Shaping an antibody Fv against a bacterial STAS domain

The antibody fragment covers a largely helical surface of its target, a bacterial STAS domain-containing protein. One helical stretch presents a glutamate, a glutamine and an arginine among nonpolar side chains. Another is mostly hydrophobic and leads into a glycine-rich tail.

Target sequence: MLRITVMSQTKEEVVLKVEGRVSGADVELLEQEGTRYLRDAGRLTLDLTGVRFIDEAGLALLQRWSGERLTLRGGSPFVCALLAAHGLLSHEGGPHGG

Starting antibody: VH: EVHLQQSGPELVKPGASVKMSCKTSGYTFSFPAVHWMKQSHGKSLEWIGGILPIKGSTTYNQKFKVRATLTVGRSSSTAYMDLRSLTSEDSAVYYCVRYMFTEDIQTQVWGAGTTVTVSS VL: DIVLTQSPGSLTVSLGQRATISCRASESVSYYGVNLLHWYQQKPGQSPKLLIYRASNLAFGIPARFNGSGSGTDFALTINPVEADDVATYFCQQQLKQPFTFGGGTKLEIK

Binder residues carry HC for the heavy chain or LC for the light chain, and residues without a prefix belong to the target. Numbering runs sequentially along each chain and follows no antibody scheme. All structures and binding changes here are computed predictions, and none has been measured. Each candidate is built on the best design so far and compared with it.

The HC Leu52Phe + LC Tyr31Arg mutant is predicted to bind less avidly than the starting design. Originally, HC Leu52 in CDR-H2 rests against Glu56, Leu59, Ala60 and His86, while LC Tyr31 in CDR-L1 covers Cys80 and Leu89. The mutant cannot be placed reliably on the target, so its contacts are unknown. Crowding by the new ring or a charge on a nonpolar patch could each be responsible, and neither swap is kept.

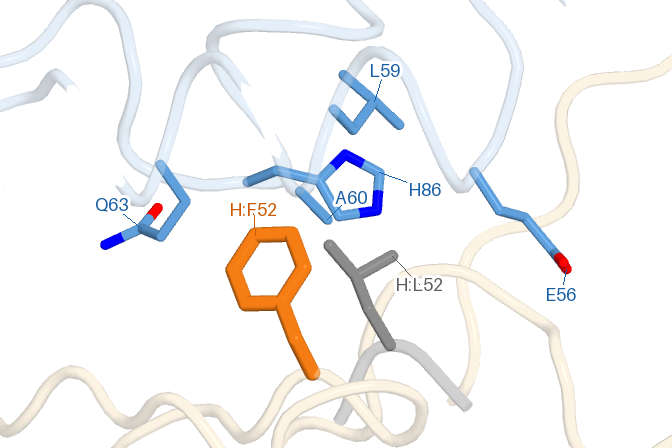
HC Leu52Phe near Glu56, Leu59, Ala60 and His86, with the old side chain in gray, the new one in orange and target residues in blue. Each close-up shows one of several predicted models, with close polar atoms joined by dashes; the text follows the consensus of the predictions, so the two can differ.

The HC Phe29Arg + LC Tyr31Phe variant is expected to keep roughly the starting affinity. HC Phe29 in CDR-H1 only grazes Phe53, and arginine finds no lasting partner. Phenylalanine at LC 31 still covers Cys80 and Leu89, which suggests that the ring can do this job without its hydroxyl. The starting design stays in place.

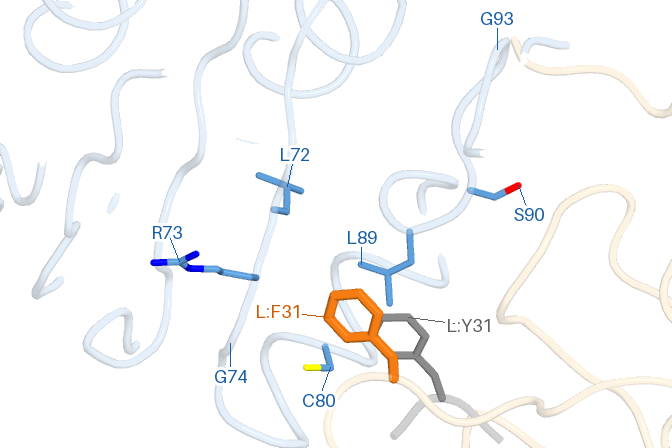
LC Tyr31Phe beside Leu72, Cys80, Leu89 and Ser90.

All told, the LC Tyr32Arg + LC Val34Thr variant is modelled to bind much as before. In CDR-L1, LC Tyr32 has no stable contact at this stage, and arginine merely brushes Gly74 and His96. Threonine, branched like the valine it replaces, preserves the packing against Pro77. Neither swap is carried forward.

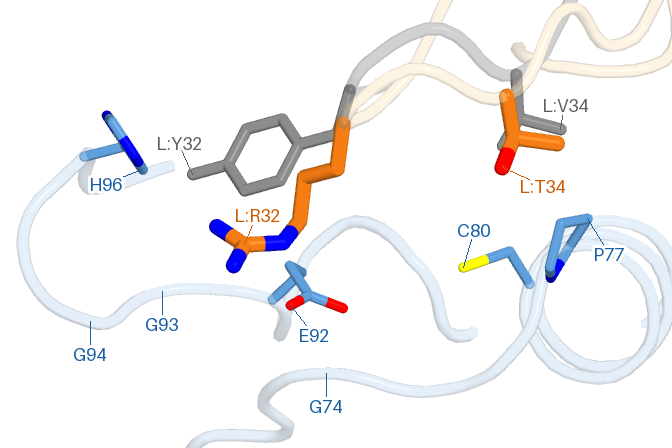
LC Tyr32Arg + LC Val34Thr with Gly74, Pro77, Cys80 and His96.

The HC Phe29Gly + LC Leu96Phe mutant is predicted to bind about as well as the starting design. Glycine gives up only a marginal contact with Phe53. In CDR-L3, LC Leu96 lies against Leu89, which phenylalanine scarcely reaches. Some CDR-H2 contacts also disappear, so the contacts alone do not explain the unchanged result. Both swaps are set aside.

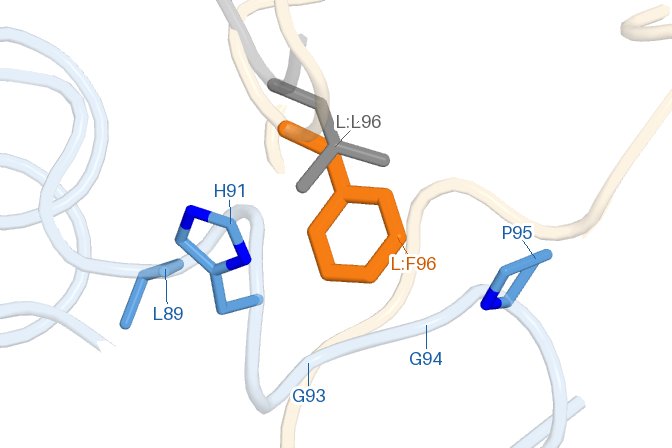
LC Leu96Phe near Leu89, His91 and Pro95.

HC Phe101Ile + HC Gln108His makes predicted binding stronger. In CDR-H3, HC Phe101 spans Phe78, Ala81, Leu82 and Ala85, and isoleucine retains all but Ala85. Meanwhile, HC Glu103 settles against Phe78 and LC Gln98 gains a backbone hydrogen bond with Ser90. A smaller, branched side chain may seat the loop better on this hydrophobic helix. HC 108 has no stable target contact in either form, but an indirect contribution cannot be excluded. Both swaps enter the best design so far.

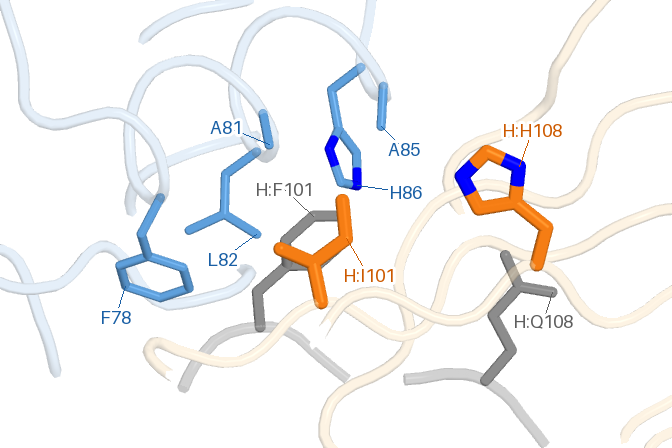
HC Phe101Ile + HC Gln108His with Phe78, Ala81, Leu82 and Ala85.

The HC Thr102Asp + LC Tyr32Asp variant is expected to lose affinity. HC 102 skims Phe78 before and after, while the faint contacts of LC 32 move from Arg73 and Gly74 to Gly74 and Gly75. Elsewhere, LC Arg54 leaves Pro77 and LC Gln98 loses its bond to Ser90. Carboxylates are costly to strip of water, and these gain no salt bridge in return, which may explain the decline. The pair is dropped.

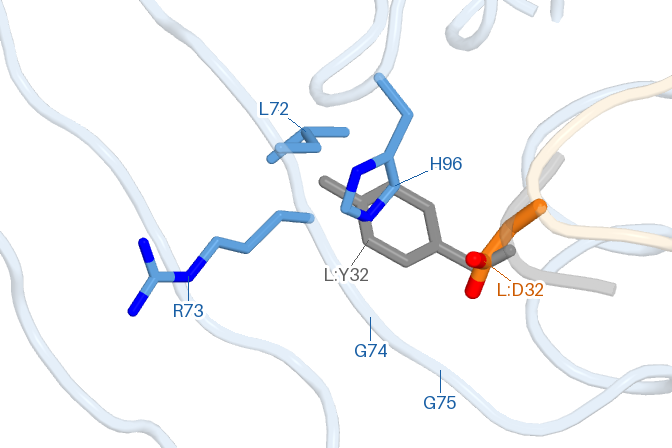
LC Tyr32Asp beside Arg73, Gly74 and Gly75.

The HC Ser57Ala variant is modelled to bind with little change. This CDR-H2 serine forms a hydrogen bond with Gln63, whereas alanine only grazes it. The bond therefore appears to be worth little, perhaps because water can serve as an equally good partner. Serine stays in the best design so far.

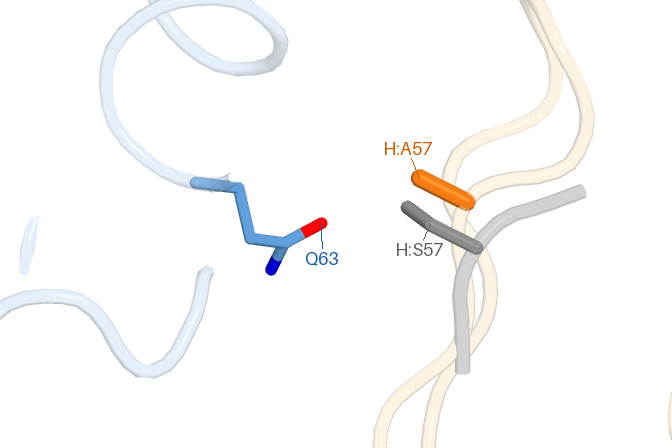
HC Ser57Ala opposite Gln63.

The HC Ala33Ile + LC Tyr31Leu mutant is predicted to bind less avidly than the best design so far. HC 33 in CDR-H1 keeps its packing and backbone hydrogen bond with His86. LC Tyr31 by now bonds to the backbone of Leu72 as well as covering Cys80 and Leu89, but leucine holds only Leu89. Other light-chain contacts with Ala84, Gly87 and Leu89 also go. Loss of the broad ring is a plausible cause, though it is not tested alone, and both swaps are discarded.

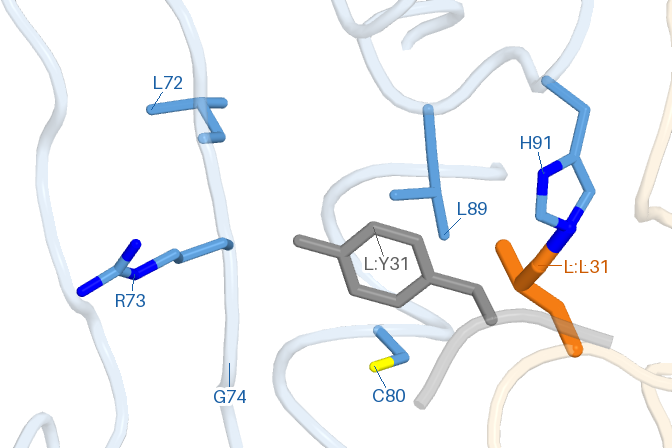
LC Tyr31Leu with Leu72, Cys80 and Leu89.

HC Ser57Thr + LC Leu96Arg strengthens the computed binding. Threonine only brushes Gln63 in this model, where serine made a hydrogen bond. Arginine exchanges leucine's packing on Leu89 for a hydrogen bond to the Ser90 backbone, while LC Leu36 picks up Leu89 and LC Gln98 releases Ser90. A long hydrogen-bond donor plausibly suits the accessible backbone of the tail, although the gain belongs to the pair. Both swaps are carried forward.

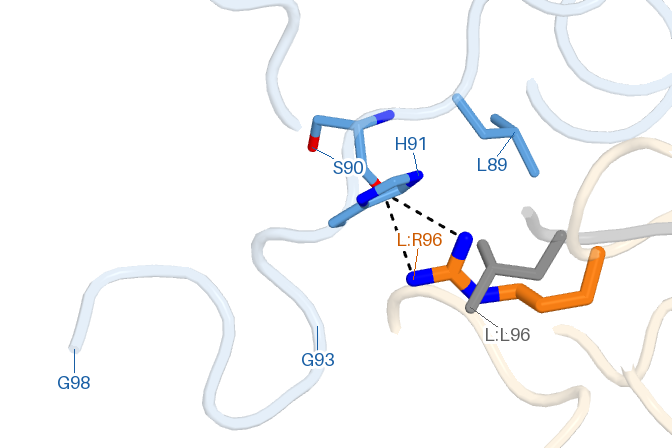
LC Leu96Arg alongside Leu89, Ser90 and His91.

The HC Thr57Ser + HC Tyr99Leu mutant is predicted to bind less avidly. The restored serine does not recover its bond to Gln63. In CDR-H3, HC Tyr99 rests on Ala85, which the shorter leucine hardly reaches. HC Met100 now meets Phe78, Ala81 and Leu82, but CDR-H1 and CDR-H2 lose packing on His86, Ala60 and Ala57. The heavy chain seems to settle into a poorer fit, and neither swap is retained.

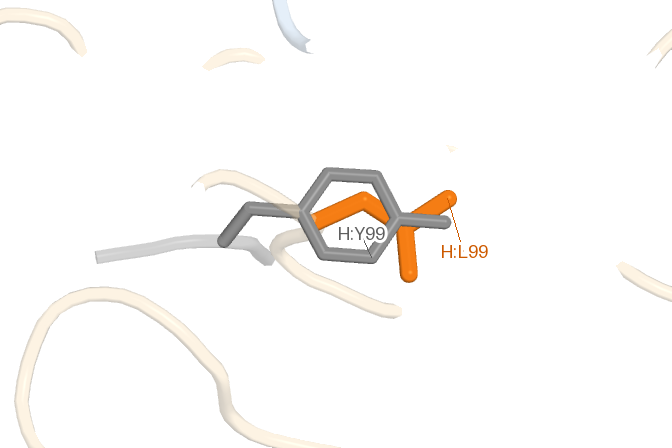
HC Tyr99Leu with the old binder overlaid on the new pose and no target residue near enough to draw.

The HC Ile101Val + HC Thr102Phe variant is expected to lose a great deal of affinity. Valine, one carbon smaller than isoleucine, holds Phe78 but lets go of Ala81 and Leu82. Phenylalanine loses even the light touch that threonine had on Phe78, and HC Glu103 also leaves that ring. Poorer coverage of the hydrophobic helix probably contributes, and the bulky neighbor may disturb the loop. The candidate is rejected.

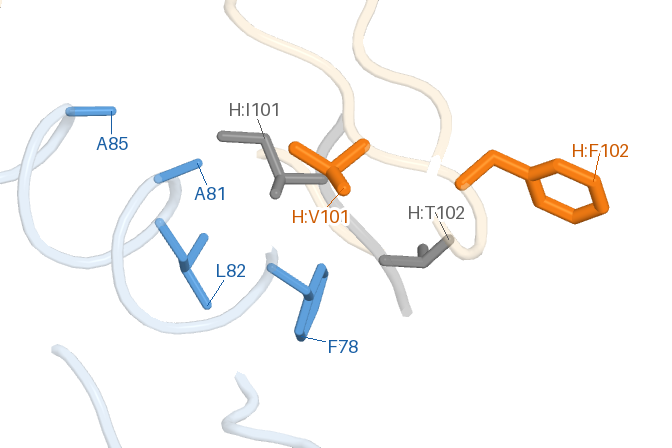
HC Ile101Val + HC Thr102Phe with Phe78, Ala81, Leu82 and Ala85.

All told, the HC Ile101Tyr + LC Gln95Phe variant is modelled to bind more weakly. Tyrosine keeps Phe78 and Leu82 but loses Ala81. In CDR-L3, phenylalanine packs against Ala81 and Ala84, where glutamine made only glancing contacts with the target. However, HC Glu103 parts from Phe78 and LC Leu36 from Leu89. The result fits a preference for isoleucine over a ring at HC 101 without proving it, and the pair is left behind.

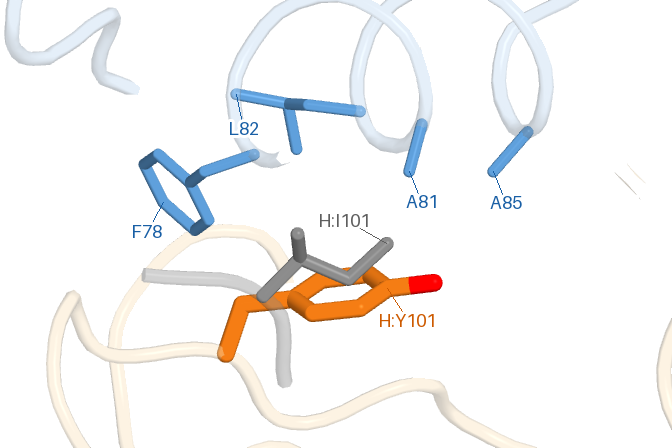
HC Ile101Tyr facing Phe78, Ala81, Leu82 and Ala85.

LC Tyr31Trp makes predicted binding no different to speak of. Tryptophan gives up the hydrogen bond to Leu72 but keeps Cys80 and Leu89 and spreads onto Leu72, Leu83 and Gly93. Nearby, LC Leu36 loses Ala81. The site evidently accepts a larger aromatic ring without rewarding the extra contact, so tyrosine stays.

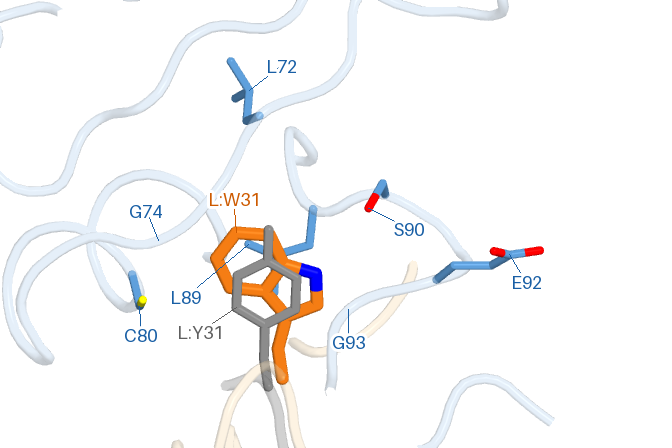
LC Tyr31Trp among Leu72, Cys80, Leu89 and Gly93.

The HC Ile101Met + LC Tyr31Leu mutant is predicted to bind far less avidly. Methionine touches Phe78, Ala81 and Leu82 just as isoleucine does, although its flexible chain may cost more to immobilize. Leucine at LC 31 again forfeits Cys80 and the bond to Leu72, and LC Leu36 slips off Leu89. The visible losses lie in the light chain, but either swap could contribute and neither is kept.

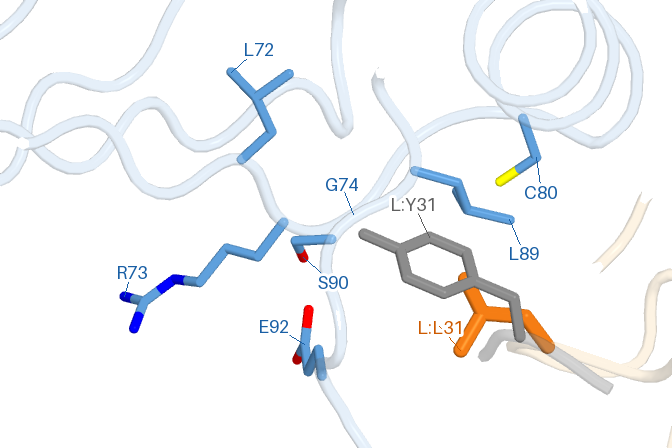
LC Tyr31Leu near Leu72, Cys80, Leu89 and Ser90.

The LC Arg96Asn variant is expected to keep about the affinity of the best design so far. Arginine's bond to Ser90 gives way to a backbone hydrogen bond with His91, while LC Tyr31 takes up contacts with both residues. The positive charge thus seems dispensable, perhaps because the tail remains held by hydrogen bonds. With no gain on offer, arginine stays.

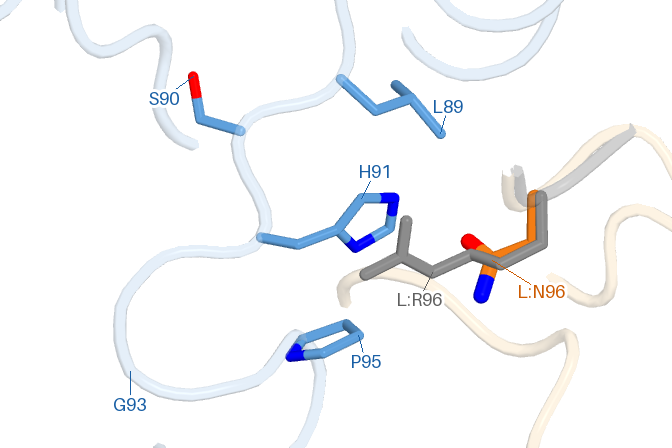
LC Arg96Asn beside Leu89, Ser90 and His91.

The HC Lys55Asp + LC Tyr31Leu variant is modelled to bind much more weakly. In CDR-H2, aspartate turns a close approach of like charges into a salt bridge with Arg64. Yet leucine at LC 31 loses Leu72 and Cys80 and only skims Leu89 and Ser90. The binder shifts, shedding contacts with Pro77, His86 and Leu89. Any benefit from the salt bridge is apparently outweighed, plausibly by the missing ring, and both swaps are dropped.

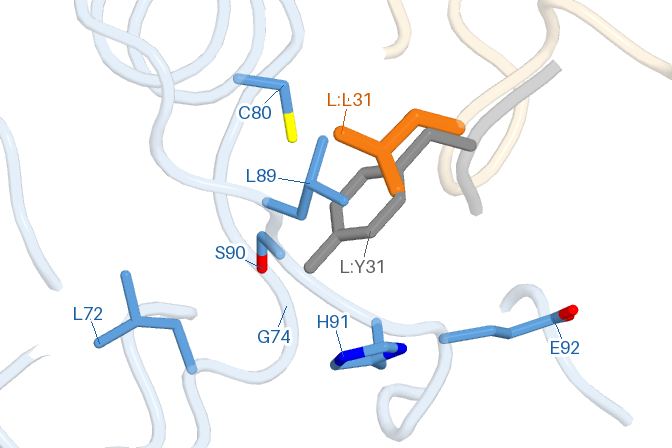
LC Tyr31Leu with Leu72, Cys80, Leu89, Ser90 and His91.

HC Ser30Asp + HC Ile101Arg makes predicted binding far weaker. HC Ser30 in CDR-H1 lies at the fringe near Phe53, whereas HC Ile101 sits on Phe78, Ala81 and Leu82. No dependable arrangement emerges for the variant, so new contacts cannot be assigned. Forcing a charge onto that hydrophobic patch is the likelier problem, and the candidate is discarded.

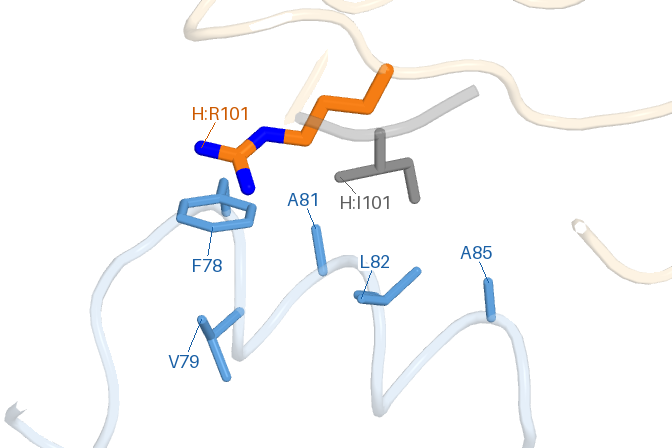
HC Ile101Arg, with the variant overlaid on the earlier design's pose, near Phe78, Ala81 and Leu82.

The HC Phe31Glu mutant is predicted to bind more avidly than the best design so far. This CDR-H1 phenylalanine has no stable target contact, while glutamate makes a backbone hydrogen bond with Glu56. HC Leu52 gains His86 and HC Lys55 gains Ala60, although other contacts lapse, including the bond from HC Ile54 to Glu56. Two glutamate side chains would repel, so the benefit probably comes from how the loop backbone sits. The swap is kept.

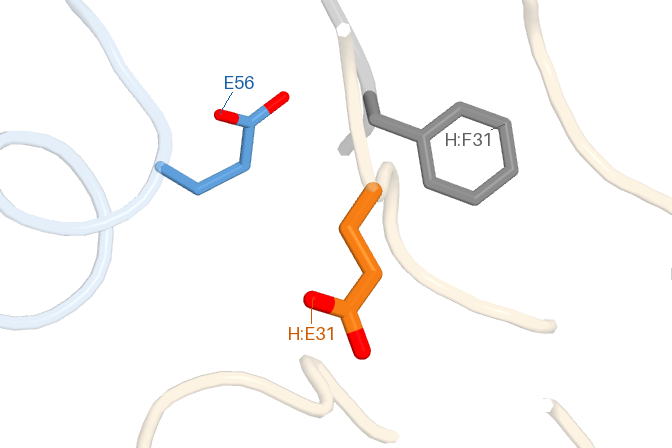
HC Phe31Glu next to Glu56.

The best design overall carries HC Phe31Glu + HC Ser57Thr + HC Phe101Ile + HC Gln108His + LC Leu96Arg, and it is predicted to bind far more strongly than the starting antibody.

Final sequence: VH: EVHLQQSGPELVKPGASVKMSCKTSGYTFSEPAVHWMKQSHGKSLEWIGGILPIKGTTTYNQKFKVRATLTVGRSSSTAYMDLRSLTSEDSAVYYCVRYMITEDIQTHVWGAGTTVTVSS VL: DIVLTQSPGSLTVSLGQRATISCRASESVSYYGVNLLHWYQQKPGQSPKLLIYRASNLAFGIPARFNGSGSGTDFALTINPVEADDVATYFCQQQRKQPFTFGGGTKLEIK

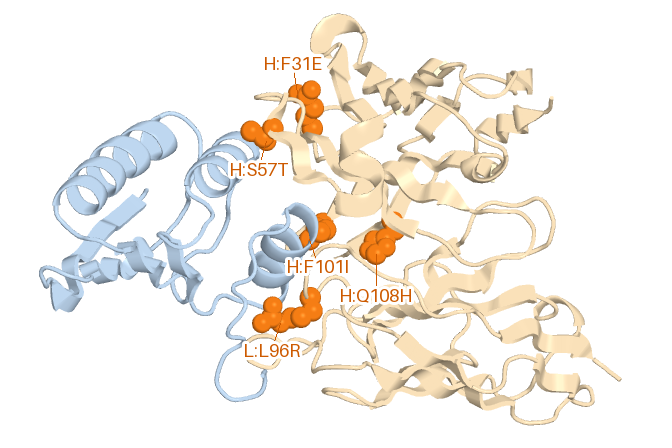
The whole final complex, with the target in pale blue, the binder in pale orange and side chains that differ from the start as orange spheres.

The predictions favor a binder that fits closely against the target's hydrophobic helix. Isoleucine at HC 101 covers Phe78, Ala81 and Leu82, supported by HC Glu103 on Phe78 and by HC Tyr99 and LC Phe100 on Ala85. At LC 31 they favor an aromatic ring over Cys80 and Leu89, with tyrosine, phenylalanine and tryptophan all tolerated.

On either side, the favored designs add backbone hydrogen bonds. Arginine or asparagine at LC 96 engages the tail around Ser90 and His91, and glutamate at HC 31 engages Glu56, where HC Leu52 and HC Ile54 supply nonpolar packing. HC Thr57 bonds to Gln63 in the final model, though a bond there appears optional.

The predictions disfavor candidates with leucine or arginine at LC 31, those replacing HC Ile101 with valine, methionine, tyrosine or arginine, and those that enlarge HC Leu52, shorten HC Tyr99 or put aspartates at HC 102 and LC 32. These warnings all come from paired swaps, so they are firmest where they recur: keep the aromatic ring at LC 31 and the isoleucine at HC 101.